Biochemist: The target is a thrombospondin type-1 domain of human ADAMTS18, a secreted metalloproteinase.

Its sequence is: SRLQWVASSWSECSATCGLGVRKREMKCSEKGFQGKLITFPERRCRNIKKPNLDLEETCNRRACP

The starting design, an 84-residue minibinder, is: NQVLRDLVEIMRNFIQQLEEERIPEEERRMMIQSQLEIMRRQLREMIEEEGGGGMSEEAREALVESYIRQFKRRLERRGLINFN

A model of the two together, with the target as the first chain:
């Protein structure tokens, strides 16, 4: 199968200033036209091991006023 | 029917992407043709996974083409392509 797990882009930081958290998710995907990713239902990738990637991380915005 | 539920989800996501990205008509046509070819392969796999192994090859291909026709009709109704 040509399906693979691909991490989405990061969400916006939860904080508008200071320390916050941003998140991303794993998408069940296949490369299509010109390498553009096509998303499939997660069940299609149920037998594919997810890569060991962080789905959440700290983000540090400018200091709060 | 799990195959149909998955197909509906795939179709919905693809159509939303095309409508949001404002892709030029010629590129959109190429994306749709590529998507249809990928979907044919994916549908065969999905049918096999959901217990279609007792189905003749002819019956399976007819079912795949029936699903592809449904996908094509949705694309036409949304004004994204004309297959005529």
């Amino acid at each position: 199968s040509r399906l693979q797990w691909v991490a989405s882009s990061w969400s916006e930081c939860s904080a508008t200033c200071g320390l916050g958290v941003r998140k991303r998710e794993m998408k069940c995907s296949e490369k299509g036209f010109q390498g553009k990713l096509i998303t499939f239902p997660e069940r299609r990738c149920r037998n594919i091991k997810k890569p060991n990637l962080d789905l959440e991380e700290t983000c540090n915005r400018r200091a709060c006023p | 029917n799990q195959v149909l539920r998955d197909l509906v989800e795939i179709m919905r996501n693809f159509i939303q992407q095309l409508e949001e990205e404002r892709i030029p008509e010629e590129e959109r046509r190429m994306m749709i043709q590529s998507q249809l070819e990928i979907m044919r392969r994916q549908l065969r796999e999905m049918i096999e996974e959901e217990g279609g192994g007792g189905m003749s090859e002819e019956a399976r291909e007819a079912l795949v083409e029936s699903y592809i026709r449904q996908f094509k009709r949705r694309l036409e109704r949304r004004g994204l392509i004309n297959f005529n």

Where does it sit?

Structural biologist: Its first two helices cover target strands bearing F33, I38 and F40, along with nearby P41. The target's E30, K36, R43, R44 and R46 add charge to the site. Every structure and outcome here comes from computation, not measurement.

Biochemist: Each step makes replacements in the best binder so far, the template. What comes of E9->V, Q35->Y and M46->W?

Structural biologist: The set is computed to be unfavorable. The tryptophan reaches beyond target R44 to P41 and R43, and the tyrosine keeps contact with target I38. However, the valine gives up target P41, and binder E49 loses its salt bridge to target R46, which may outweigh the gains.

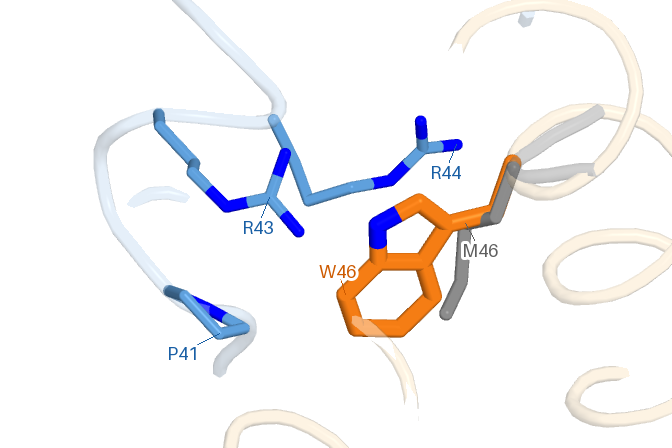
M46->W beside target P41, R43 and R44, with the old side chain gray, the new one orange and target residues blue. These views use one predicted model apiece and draw its polar contacts as dashes; the text goes by what most predictions agree on, which may be fewer bonds.

Biochemist: And M30->Q with S34->F, in helix 2?

Structural biologist: This design is slightly more likely to bind, by the model, and becomes the template. Both positions still lie against target F33, and the phenylalanine also covers target G32. Glycine leaves its backbone exposed, plausibly offering the ring a surface.

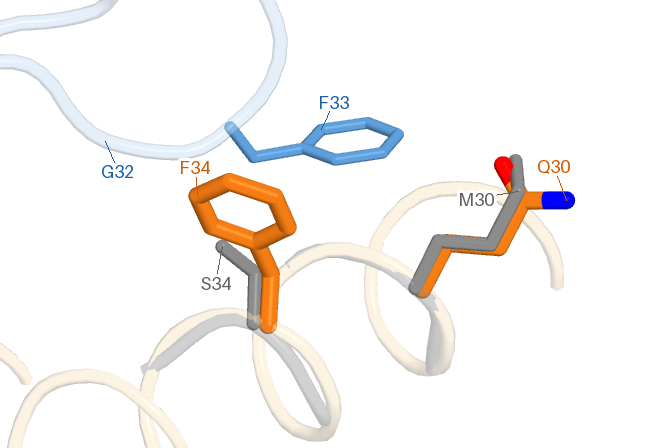
S34->F and M30->Q with target G32 and F33.

Biochemist: What about Q30->R, Q35->L and I38->E?

Structural biologist: Together they are computed to be unfavorable. The new glutamate sits near target E30, which loses its salt bridge with binder R41 and its hydrogen bond with binder Q42, suggesting charge repulsion. The leucine also only grazes target I38, where glutamine makes fuller contact.

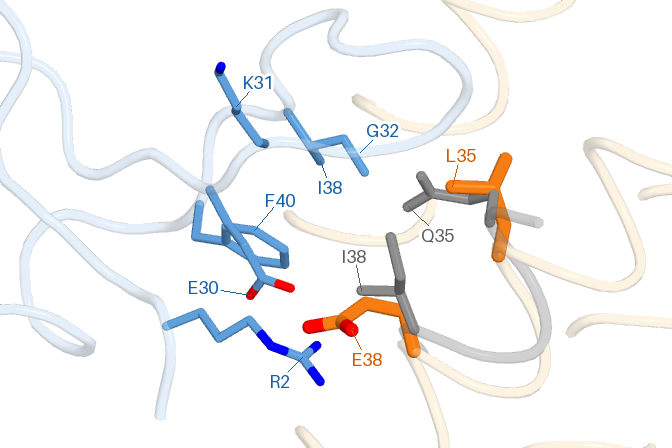
I38->E and Q35->L near target E30, I38 and F40.

Biochemist: How do Q17->F and E27->W fare?

Structural biologist: They are computed to be about neutral, so the template stays. The tryptophan turns glancing contact with target F33 and Q34 into packing, but the phenylalanine finds no lasting partner and binder E21 loses its salt bridge to target K36. Gains and losses may cancel.

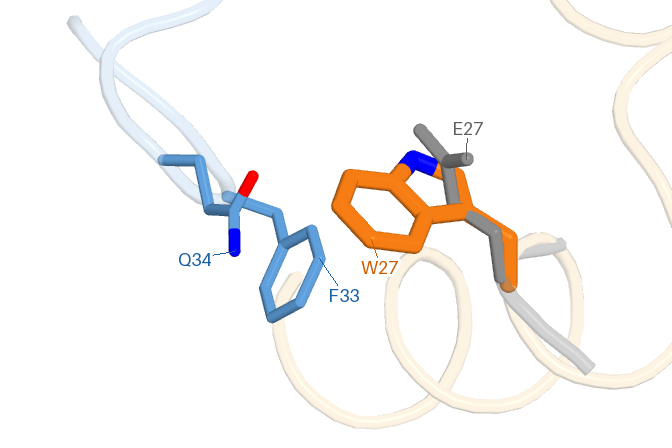
E27->W beside target F33 and Q34.

Biochemist: What happens with E21->Q and Q30->R?

Structural biologist: Binding is far less likely, by the model, and the binder cannot be placed reliably. Glutamine removes the charge that pairs with target K36, while arginine adds positive charge beside target F33. That shift may suit the nearby lysine poorly, though the previous step loses the same bridge without net cost.

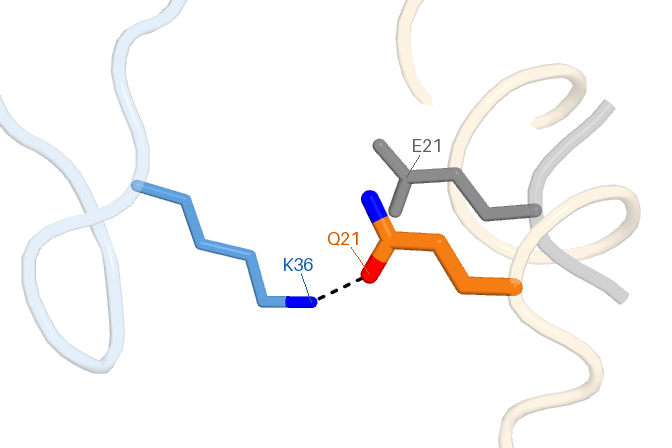
E21->Q with target K36.

Biochemist: And Q2->E, Q30->A and Q33->E?

Structural biologist: This step is computed to be unfavorable. Binder position 2 trades packing against target R43 for a salt bridge, the alanine still meets target F33, and binder position 33 stays off the interface. These contacts do not explain the decline.

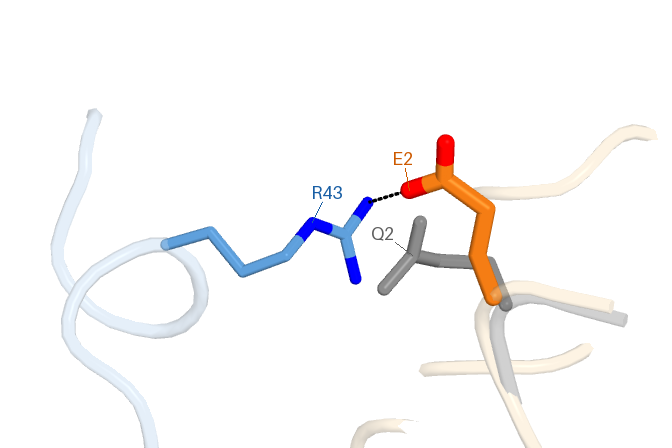
Q2->E beside target R43.

Biochemist: Suppose Q2->E comes with Q17->E and F34->D?

Structural biologist: That design is far less likely to bind, by the model, with no dependable arrangement of the complex. Aspartate replaces the ring covering target G32 and F33, where burying a charge could be costly, but the two glutamates may contribute.

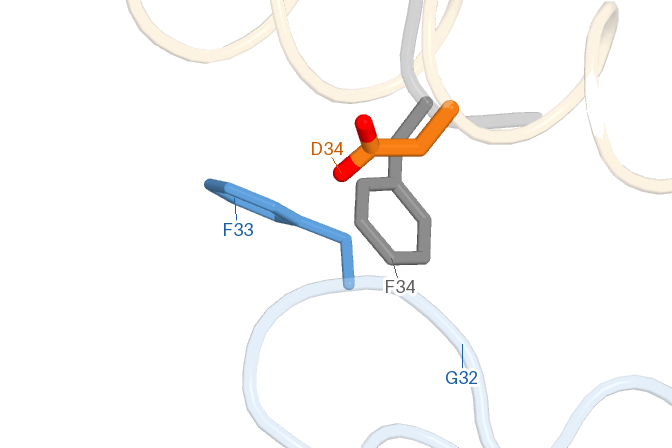
F34->D with target G32 and F33.

Biochemist: What do D6->Q, M31->F and Q35->M do?

Structural biologist: They are computed to be slightly favorable and enter the template. The phenylalanine extends contact from target F33 to K36 and I38, and the new methionine also rests on target I38. The glutamine stays against target P41 and R43 without aspartate's salt bridge. Broader packing may help, as may a new hydrogen bond from binder Q17 to the backbone of target L37.

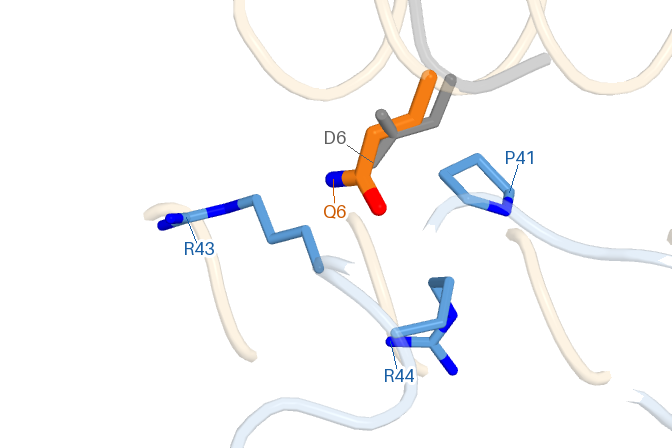
D6->Q near target P41, R43 and R44.

Biochemist: How about I23->L and F34->Y?

Structural biologist: Binding is about as likely as before, by the model, and neither is kept. Tyrosine covers target G32 and F33 just as phenylalanine does. The leucine, in a loop, meets target K36 more fully, but that lysine loses its bridge to binder E21.

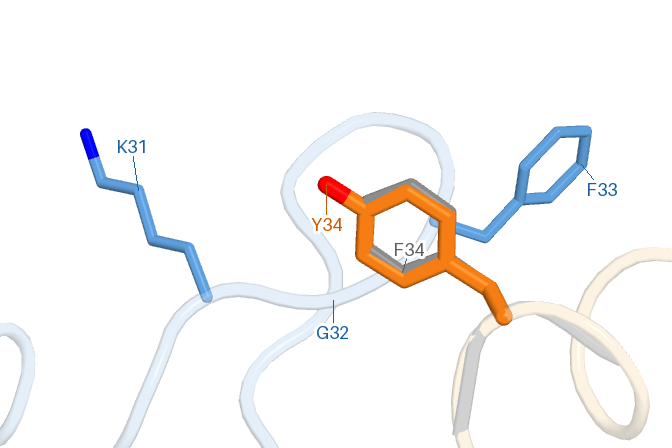
F34->Y beside target K31, G32 and F33.

Biochemist: And Q6->D, M35->Y and Q42->D?

Structural biologist: The combination is computed to be strongly unfavorable, leaving the binder's placement uncertain. In the template, binder Q42 hydrogen-bonds to target E30 and R44 and lies against target F40. A shorter, negative aspartate could break those links and repel E30, although this step does not isolate it.

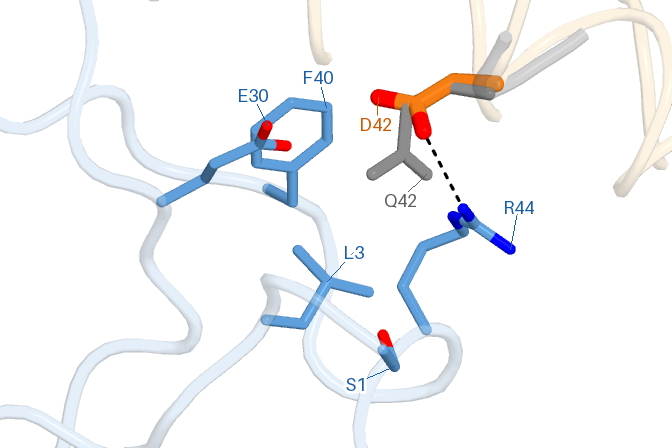
Q42->D among target L3, E30, F40 and R44.

Biochemist: What follows from F34->N and E50->A?

Structural biologist: The pair is computed to be roughly neutral, and the template stands. Asparagine keeps contact with target G32 and F33 and hydrogen-bonds to the latter's backbone, so a ring seems dispensable. Alanine forfeits a salt bridge to target R43, which gains a hydrogen bond from binder Q2.

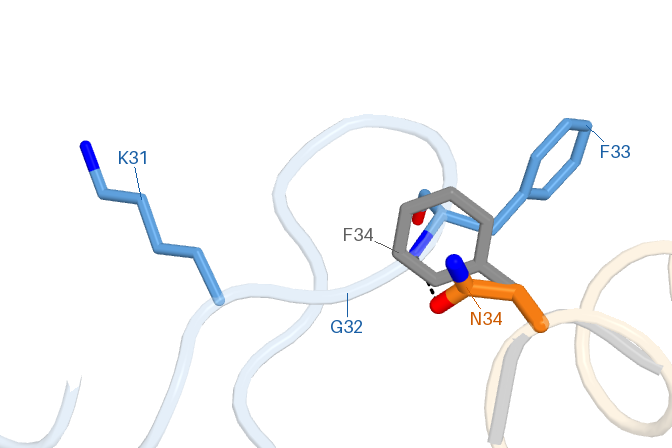
F34->N with target K31, G32 and F33.

Biochemist: What about Q6->D with R69->E?

Structural biologist: The likelihood of binding hardly changes, by the model, so neither carries forward. Aspartate restores its salt bridge to target R43, while binder position 69, in helix 3, has no steady partner either way. That bridge appears to add little.

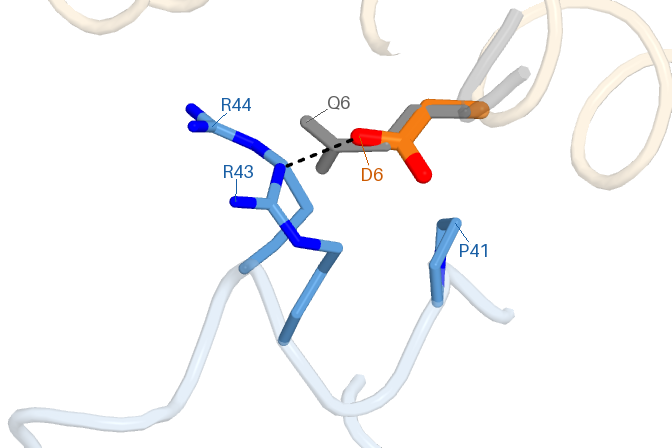
Q6->D beside target P41, R43 and R44.

Biochemist: How do F31->M, M35->T and E37->Q fare?

Structural biologist: They are computed to be favorable, giving a new template. The restored methionine keeps target F33 and K36 but releases target I38, which the threonine only brushes. Binder M39 gains contact with target F40, and binder position 37 stays off the interface. Smaller side chains may let helix 2 settle better, but the contacts give no clear explanation.

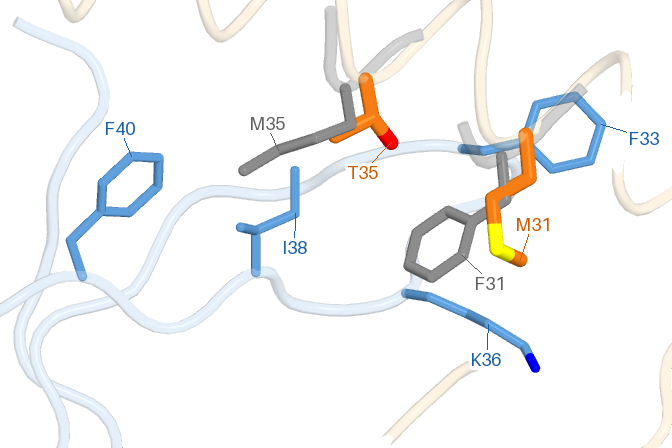
F31->M and M35->T with target F33, K36, I38 and F40.

Biochemist: And E9->L, Q17->W and E50->T?

Structural biologist: This binder is far less likely to bind, by the model, and it docks differently. Binder position 17 moves from the edge of target K36 and L37 onto target R43 and R44. The leucine leaves target P41, and the threonine lacks glutamate's bridge to target R43. The tryptophan's contacts thus belong to a rearranged interface.

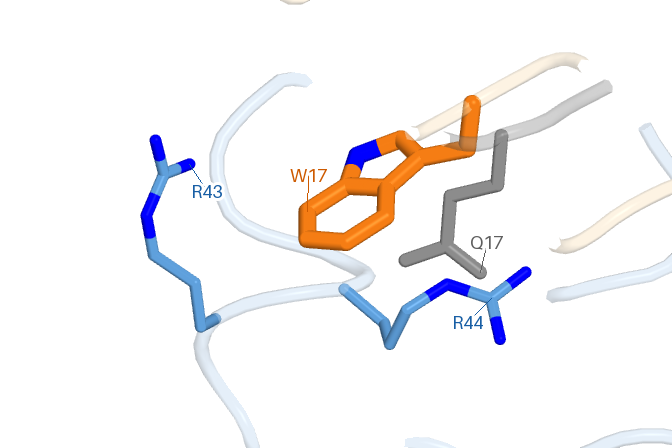
Q17->W near target R43 and R44, with the old binder laid onto the new pose.

Biochemist: What comes of Q6->D, F34->Y and E50->D?

Structural biologist: They are computed to be about neutral and are not retained. Target R43 gains a salt bridge from binder position 6 and loses one from position 50, perhaps because aspartate is too short there. The tyrosine preserves contact with target G32 and F33.

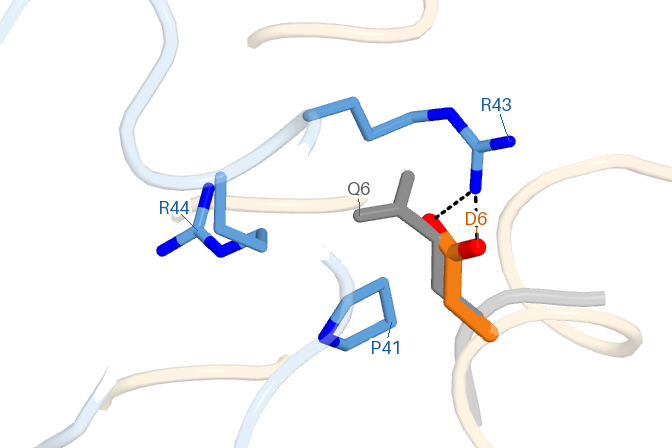
Q6->D with target P41, R43 and R44.

Biochemist: What about Q17->K, I38->M and E50->S?

Structural biologist: Binding becomes much less likely, by the model, and no trustworthy docking emerges. Lysine brings positive charge to a position near target K36, methionine replaces an isoleucine resting on target I38, and serine removes a bridge to target R43. Their effects cannot be separated.

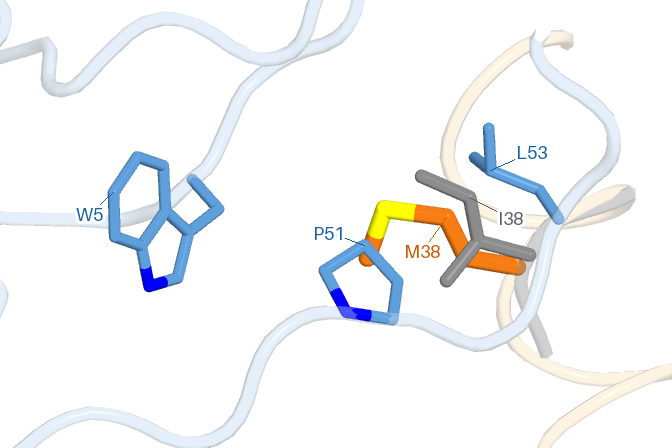
I38->M with target W5, P51 and L53, the old binder overlaid on the new pose.

Biochemist: And M31->T, F34->M and T35->Y?

Structural biologist: These are computed to be strongly unfavorable. The threonine loses target F33 and K36, and the methionine keeps target F33 but not G32. Binder Q30 and E21 also lose their partners. The tyrosine packs more fully against target I38, apparently too little to compensate.

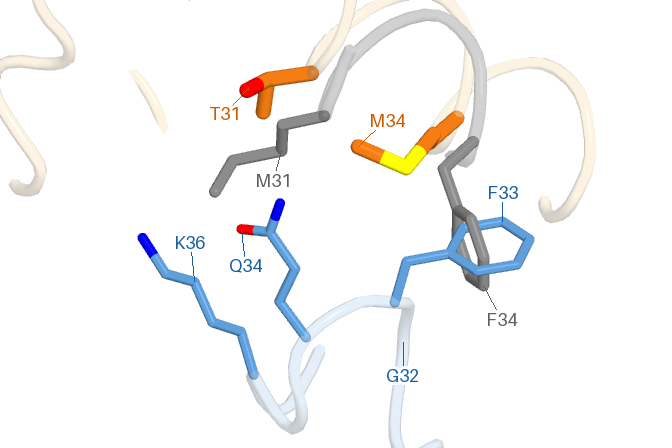
F34->M and M31->T near target G32, F33, Q34 and K36.

Biochemist: Which design is best overall?

Structural biologist: The template from the step with F31->M, M35->T and E37->Q. Relative to the start, it carries D6->Q, M30->Q, S34->F, Q35->T and E37->Q. It is far more likely to bind than the starting design, by the model, though confidence in its predicted interface is moderate.

Its sequence is: NQVLRQLVEIMRNFIQQLEEERIPEEERRQMIQFTLQIMRRQLREMIEEEGGGGMSEEAREALVESYIRQFKRRLERRGLINFN

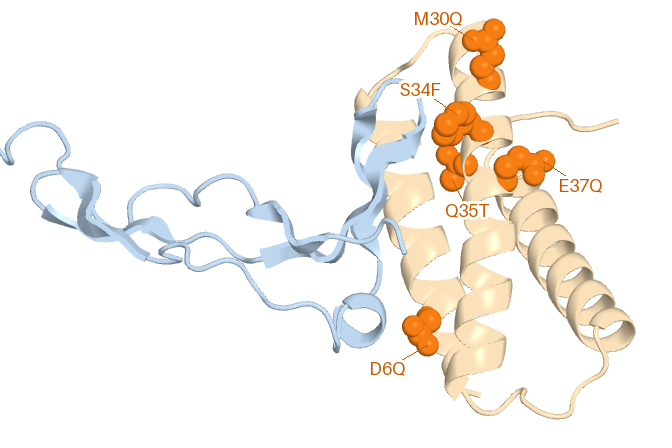
The final complex, with the target pale blue, the binder pale orange and side chains that differ from the start as orange spheres.

Biochemist: So what does this target want from a binder?

Structural biologist: The predictions favor covering target G32, F33 and K36 from binder positions 30, 31 and 34. Glutamine suits 30, methionine or phenylalanine suits 31, and 34 accepts an aromatic ring or a hydrogen-bonding asparagine. Nonpolar binder I10, I38 and M39 cover target I38, F40 and P41, with a small threonine alongside at binder position 35.

They also favor a polar network: binder R41 and Q42 engage target E30, binder Q42, E45 and E49 engage target R44, and binder E21 pairs with target K36. Salt bridges to target R43 look more negotiable.

Designs fare worse in the predictions with acids at binder positions 2, 34, 38 or 42, arginine at 30, threonine at 31 or tyrosine at 35. Each comes with other replacements, so these are inferred cautions. The pattern favors preserving the packing around target F33 and the polar partners of target E30 over simply adding bulk or salt bridges.